# Designing a minibinder for a DUF2794 domain-containing protein

The target is a DUF2794 domain-containing protein from Alphaproteobacteria.

Target sequence: MDERIGAEPRSQDSSNRVVPFPTAPVVPQVAFDRSELRTLFNLYGRMVSAGEWRDYALDFRRDKAVFSIYRRSSETALFRVEKDPKLARRQGAYSVISAAGIVLKRGHDLARVLAVLEKPLRVV

Starting binder sequence: QYIIRMRPGGLSKEEIEEEIKEAQYMIDYYENNSFENISEDFKEQIIEIYKLSKKIAKKLLKKQ

A model of the two together, with the target as the first chain:
């Protein structure tokens, strides 16, 4: 009969952590709005629960917002989801881009663009 | 440029609990402070991101 070894260590304080915030004048940032964030996190939540994804990163730049998806924290992103307002009147503001830099889907509706990530990809 | 990185996937129960505490710390930090170089709209979006991430981490904790 195996018994688990040891008690859990106490949670450590994070008092020595560097708090991220801007240190320079704020330039207008492209960001995901509340509806877009909920759409992204609903997908992310399902995929991390299924064991398919692990980490995310959000990067708000002057020209675009980027939601990156990782299998492991030390790897390059599996996928990037970009919002680029300059494309909104063209092919659409939203893109899903693979690790290889290939645009898998672009369009005007975030949910429809994200659907490409919910289907199995076949290598031919 | 502003980057948020969270790591709830593949974590132990204890690590998920720490992610929840960190998210809450960041929510409290942004809610209780004013920043001259961040608009109020952007601050609210940062707070929303941490709230969503905390919700996901709590769901992962319940699955255990």
């Amino acid at each position: 009969m195996d018994e688990r070894i040891g008690a859990e260590p106490r949670s450590q304080d994070s008092s020595n952590r560097v708090v991220p915030f801007p240190t320079a004048p704020v330039v207008p940032q492209v960001a995901f709005d509340r509806s877009e964030l909920r759409t992204l996190f609903n997908l992310y939540g399902r995929m991390v629960s299924a064991g398919e994804w692990r980490d995310y990163a959000l990067d708000f730049r002057r020209d675009k917002a980027v939601f990156s998806i990782y299998r492991r924290s030390s790897e390059t992103a599996l996928f990037r989801v970009e919002k680029d307002p300059k494309l909104a009147r063209r092919q659409g503001a939203y893109s899903v881009i693979s690790a290889a830099g290939i645009v898998l889907k672009r369009g005007h509706d975030l949910a429809r663009v994200l659907a490409v990530l919910e289907k199995p990809l076949r290598v031919v | 440029q502003y980057i948020i990185r969270m790591r709830p996937g593949g974590l132990s129960k204890e690590e998920i609990e720490e992610e929840i505490k960190e998210a809450q710390y960041m929510i409290d930090y942004y809610e209780n402070n004013s920043f001259e170089n961040i608009s109020e709209d952007f601050k609210e979006q940062i707070i929303e991101i941490y709230k969503l991430s905390k919700k996901i981490a709590k769901k992962l904790l319940k699955k255990q």

Every structure and outcome here is a computed prediction, not an experimental measurement.

1. Does the swap K63Y gain or lose affinity compared with the reference, the best design so far, which here is the starting binder? Prediction: it loses affinity. In the binder's second helix, K63 hydrogen-bonds to the backbone of target S49. Tyrosine finds no lasting partner, and the binder shifts. The flexible lysine probably reaches a spot that a rigid ring cannot, and it stays.

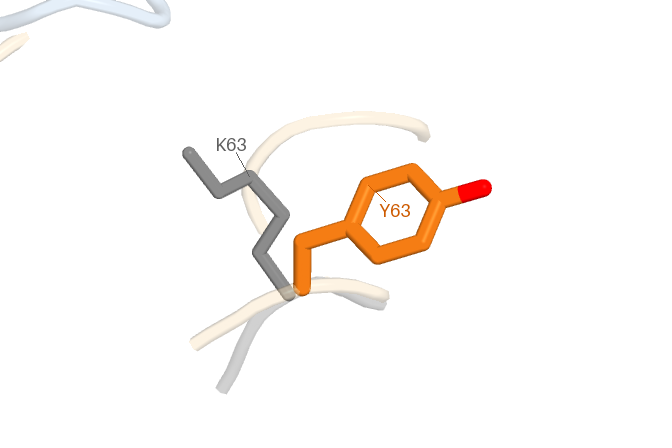
K63Y, with the old binder laid onto the new pose: old side chains are gray, new ones orange and target residues blue, though none is near enough to appear here. In every panel, a dashed line is a polar contact in that particular model; the text counts only contacts that most of the models share.

2. Where does I56Q stand relative to the reference in binding the target? Prediction: far behind. Binder I56, also in the second helix, nestles against target F41, Y44 and G45. With glutamine there, the binder cannot be placed reliably. A polar amide seems a poor match for this largely hydrophobic patch, and the swap is dropped.

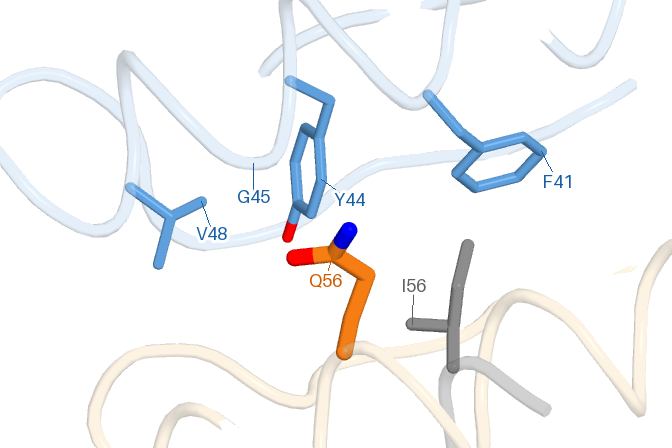
I56Q beside target F41, Y44, G45 and V48.

3. Does M6Y/E18S damage the interface? Prediction: yes, binding likely suffers. On the binder's strand, Y6 keeps methionine's backbone hydrogen bond and packing with target Y56, while position 18 in the first helix has no stable contact either way. Binder R5, however, loses its salt bridge to target D55 and its contact with Y70, and binder S53 stops leaning on target Y56. New packing against target R34 and R38 apparently does not compensate. Neither swap can be blamed alone, and neither is kept.

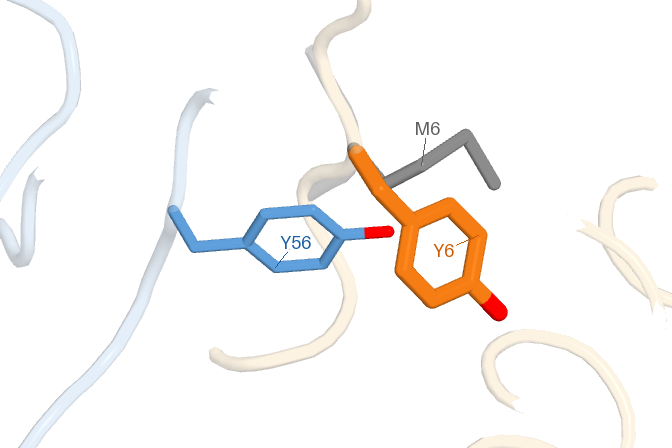
M6Y next to target Y56.

4. Does M26V/I56L gain or lose affinity? Prediction: it loses affinity, leaving the reference unchanged. Binder V26 only grazes target P20, where methionine had no regular contact. L56 still meets target Y44 and G45 but misses F41. The binder moves, picking up contacts elsewhere while its S53 loses the hydrogen bond to target Y56. Isoleucine's shape may matter as well as its hydrophobicity, though the paired swap leaves that uncertain.

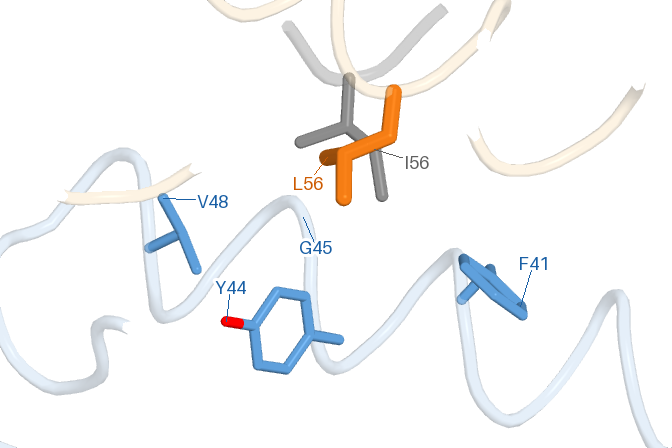
I56L with target F41, Y44, G45 and V48.

5. Where does E48F stand against the reference? Prediction: ahead in binding. Binder E48, in the second helix, forms a salt bridge with target R38. Phenylalanine trades that for packing against target R34, L37 and R38. Arginine has a hydrocarbon stem and a flat charged tip, both good neighbors for an aromatic ring, so the ring plausibly makes better use of this surface. E48F joins the reference.

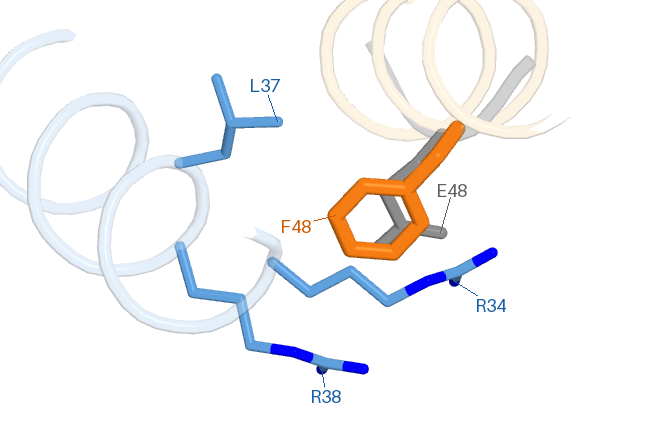
E48F among target R34, L37 and R38.

6. Does M6Y/P8Y harm the interface? Prediction: yes, binding likely weakens, and both swaps are discarded. Binder Y6 again preserves the contacts with target Y56. In the loop after the strand, P8 rests on target Y44, whereas Y8 merely brushes Y44, V48, R54 and D55. The binder shifts, and its R5 loses the salt bridge to target D55. That loss also accompanies M6Y in round 3, which suggests, without proving, that the bulky ring disturbs the strand.

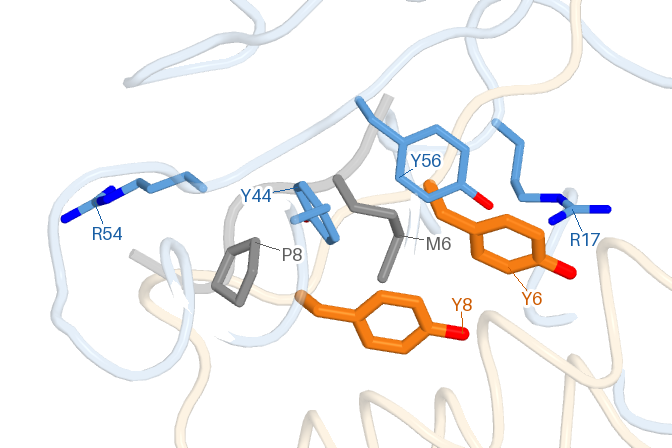
M6Y/P8Y with target R17, Y44, R54 and Y56.

7. Is affinity gained or lost with I38F? Prediction: neither; it is roughly conserved. This binder loop residue lies against target P25 as either isoleucine or phenylalanine, although the binder settles differently. The larger side chain appears to add little, so I38 remains.

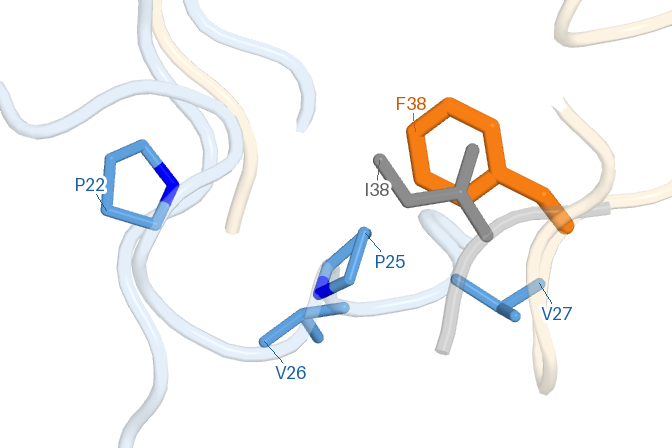
I38F near target P22, P25, V26 and V27.

8. How does R7V compare with the reference in binding? Prediction: it falls far behind. Valine touches target D55, as arginine does, but the binder moves and the neighboring strand residues lose contacts: M6 its backbone hydrogen bond to target Y56, and R5 its packing with target A57. R7 may help hold the two strands in alignment, and it is retained.

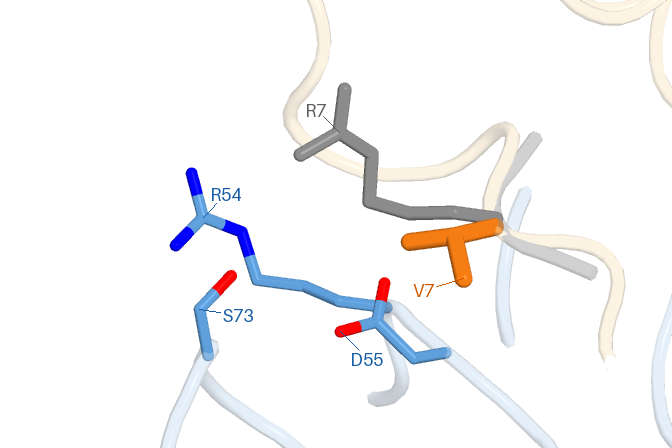
R7V beside target R54, D55 and S73.

9. Does Y2L/G10L damage the interface? Prediction: no, binding likely holds. Binder L2 keeps tyrosine's backbone hydrogen bond and packing with target F60, so those contacts do not seem to need a ring. L10 lies against target R54, which glycine only skims. The binder repositions with no clear benefit, and the reference stands.

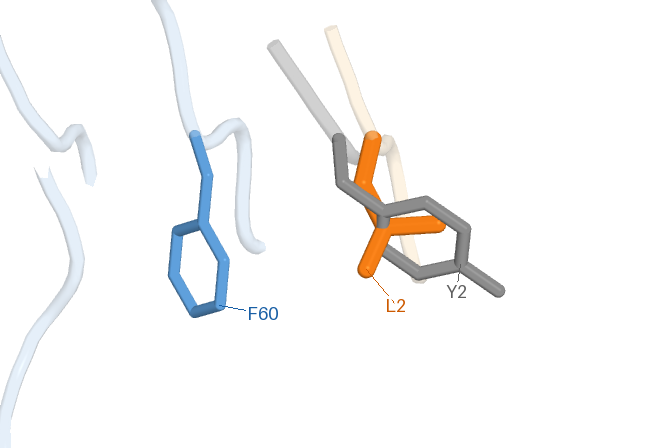
Y2L by target F60, with the old binder laid onto the new pose.

10. Does R7P gain or lose affinity? Prediction: it loses a great deal. Binder R7 sits against target D55, but the proline variant has no dependable bound arrangement. Proline lacks a backbone NH and restricts the chain's geometry, so it probably distorts the strand. Arginine stays.

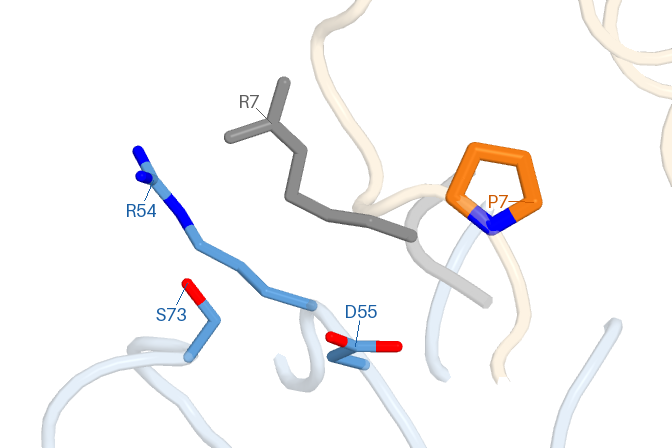
R7P with target R54, D55 and S73.

11. Where does F48Y stand in binding the target? Prediction: about level with the reference. Tyrosine keeps the contacts with target R34 and L37 but gives up R38. As the binder adjusts, its N37 meets target P22 and its Q45 meets target L37. Either ring seems acceptable here, and F48 is kept.

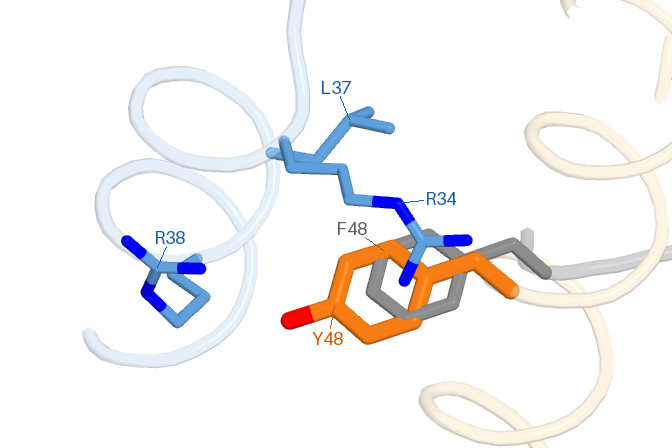
F48Y among target R34, L37 and R38.

12. Does Y25E/S53W hurt the interface? Prediction: yes, binding likely suffers badly, and neither swap survives. Binder Y25 has no consistent target partner in the reference, while S53 hydrogen-bonds to and rests against target Y56. The variant yields no trustworthy placement. Tryptophan may be too large for serine's space, though the new charge in the first helix could also contribute.

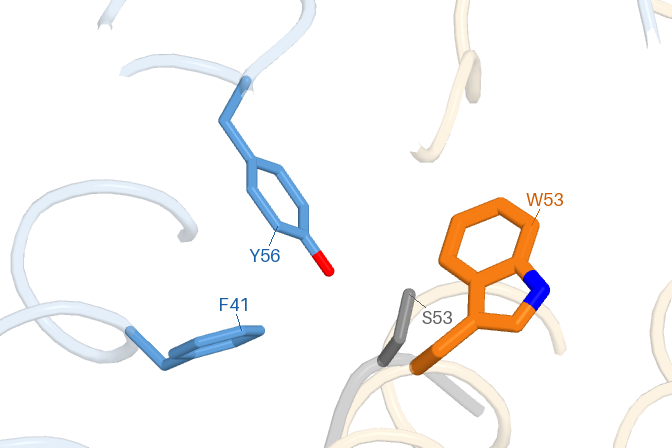
S53W beside target F41 and Y56.

13. Does I4M/K63Q raise or lower affinity? Prediction: it lowers affinity, so the pair is set aside. Binder M4 retains isoleucine's backbone hydrogen bond to target L58. Q63 touches target S49 but lacks lysine's hydrogen bond. The binder shifts, and its R5 gains a bond to the backbone of target S74. The missing bond to S49 echoes round 1, but replacing the strand-favoring isoleucine could matter too.

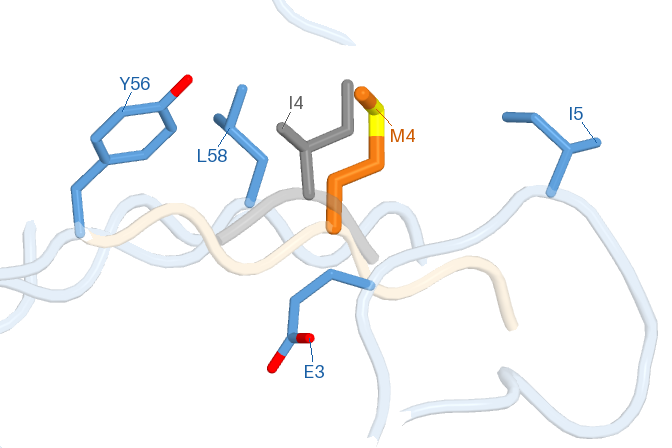
I4M with target E3, I5, Y56 and L58.

14. Where does I38M/F48W stand relative to the reference? Prediction: far behind in binding, and both swaps are dropped. Binder M38 loses isoleucine's contact with target P25, and W48 reaches target R34 and L37 but no longer R38. Tyrosine also misses R38 in round 11 with no clear cost, so that loss is an unlikely explanation by itself. Tryptophan's bulk, the lost loop contact or both may be responsible.

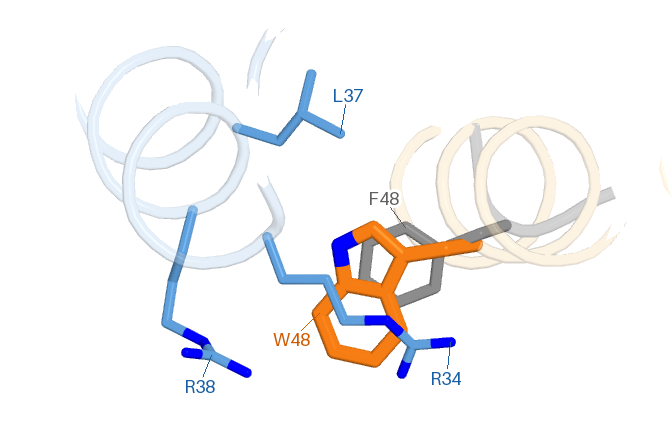
F48W near target R34, L37 and R38.

15. Does M26Q/N37G damage the interface? Prediction: no, it likely benefits binding, and both swaps enter the reference. Binder position 26 has no steady contact before or after. In the loop, N37 lies against target A24, whereas G37 just brushes V27, and binder Q45 gains contact with target L37. These small changes do not clearly explain the result. Glycine may let the loop turn more easily, but neither swap is tested alone.

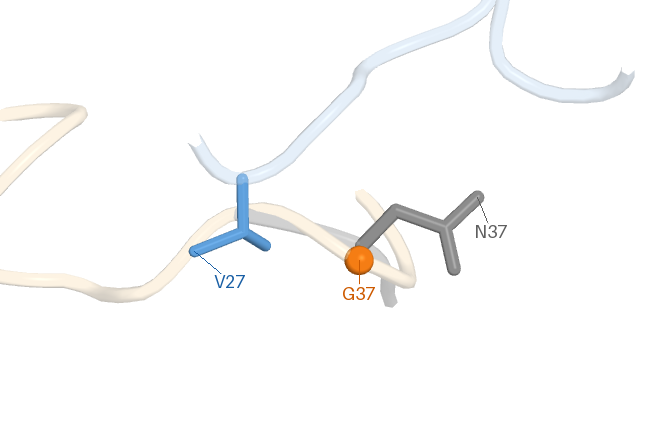
N37G near target V27, with the old binder laid onto the new pose.

16. Does F42M gain or lose affinity? Prediction: it loses affinity. In the second helix, binder F42 spans target P28 and F60, while methionine reaches only F60. Binder R7 gains a hydrogen bond to target S73 as binder R5 loses its bond to that residue's backbone. The broad, rigid ring probably fills this space better, and F42 stays.

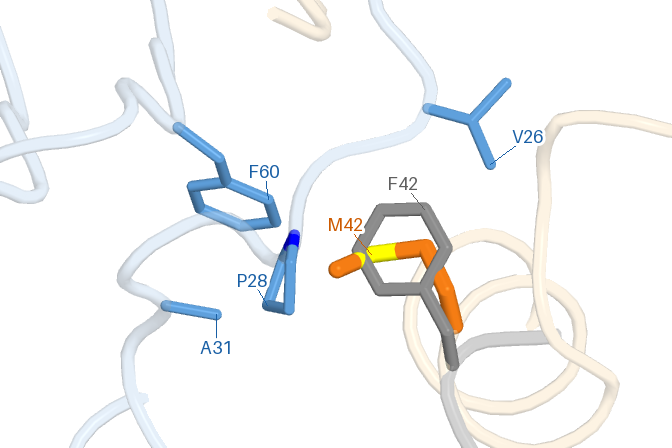
F42M with target V26, P28, A31 and F60.

17. Where does P8L stand against the reference? Prediction: far ahead in binding. Leucine keeps proline's packing against target Y44 and adds hydrogen bonds from its own backbone to Y44 and to the backbone of target R54. Unlike proline, it has a backbone NH to donate and more freedom to turn, which may explain the gain. The binder also resettles: its Q1 leaves target D59, its Y2 trades a backbone bond with target F60 for contact with A57, and its I3 pairs with target L58 and touches F60. P8L is carried forward.

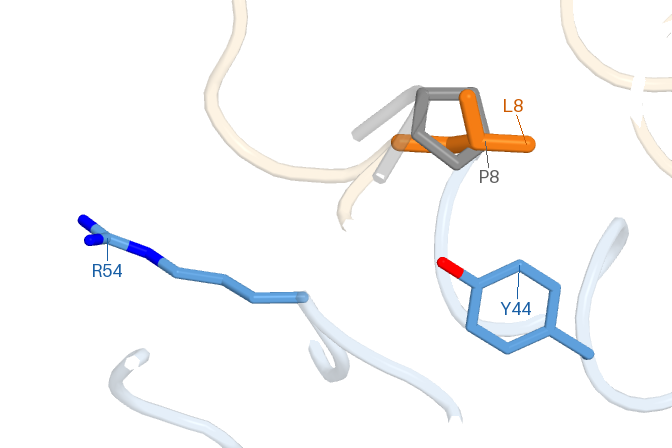
P8L beside target Y44 and R54.

18. Does I49V harm the interface? Prediction: no, binding likely holds. Binder I49 sits among target L37, F41, Y56, L58 and F60. The shorter valine keeps all but F60, and the binder shifts so that its I38 meets target F21. This hydrophobic site seems to tolerate a slightly smaller side chain, but with no clear gain, I49 remains.

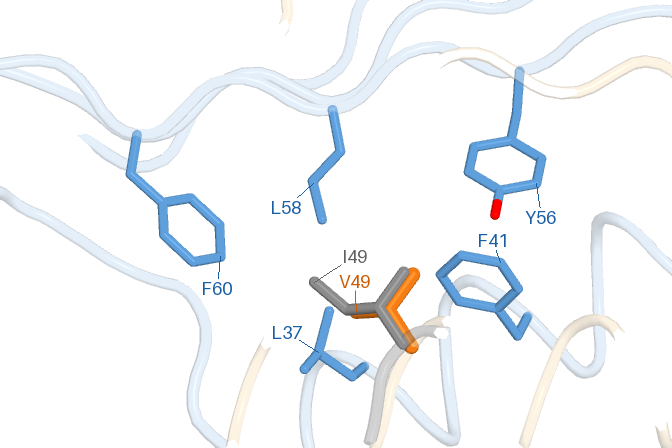
I49V among target L37, F41, Y56, L58 and F60.

The best design overall carries P8L/M26Q/N37G/E48F. It has a confidently modelled interface and is predicted to bind far better than the starting binder.

Final binder sequence: QYIIRMRLGGLSKEEIEEEIKEAQYQIDYYENNSFEGISEDFKEQIIFIYKLSKKIAKKLLKKQ

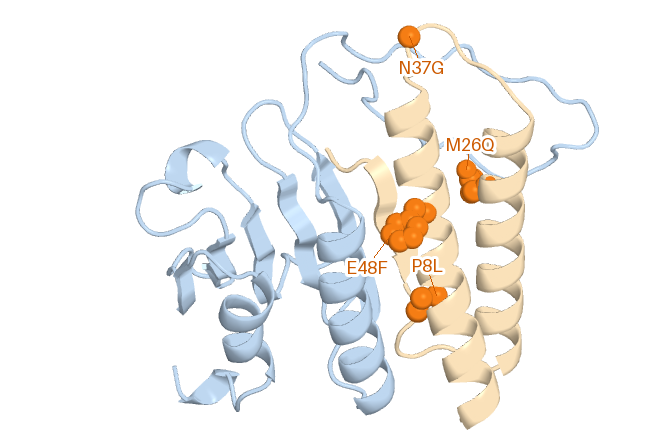
The whole final complex, with the target pale blue, the binder pale orange and the side chains that differ from the start as orange spheres.

The predictions favor a binder that pairs its strand and the following loop with the backbone of target R54, Y56 and L58. Along that stretch, they favor arginine at binder position 5 for its salt bridge to target D55, arginine over valine or proline at 7, and leucine over proline at 8, probably for its available backbone NH.

On the binder's second helix, the predictions favor well-fitted hydrophobic side chains: phenylalanine at 42 against target F60, phenylalanine or tyrosine at 48 against target R34 and L37, isoleucine or valine at 49, and isoleucine at 56 against target F41, Y44 and G45. The binder's small S53 supplies a hydrogen bond to target Y56. Lysine fares better than tyrosine at 63, although its contact is absent from the final model, and binder Q26 and G37 are favored as a pair.

The predictions argue against glutamine at 56, methionine at 42 and glutamate at 48, despite its salt bridge. Tyrosine at 6 or 8 and tryptophan at 48 or 53 also look risky, though each is seen only alongside another swap.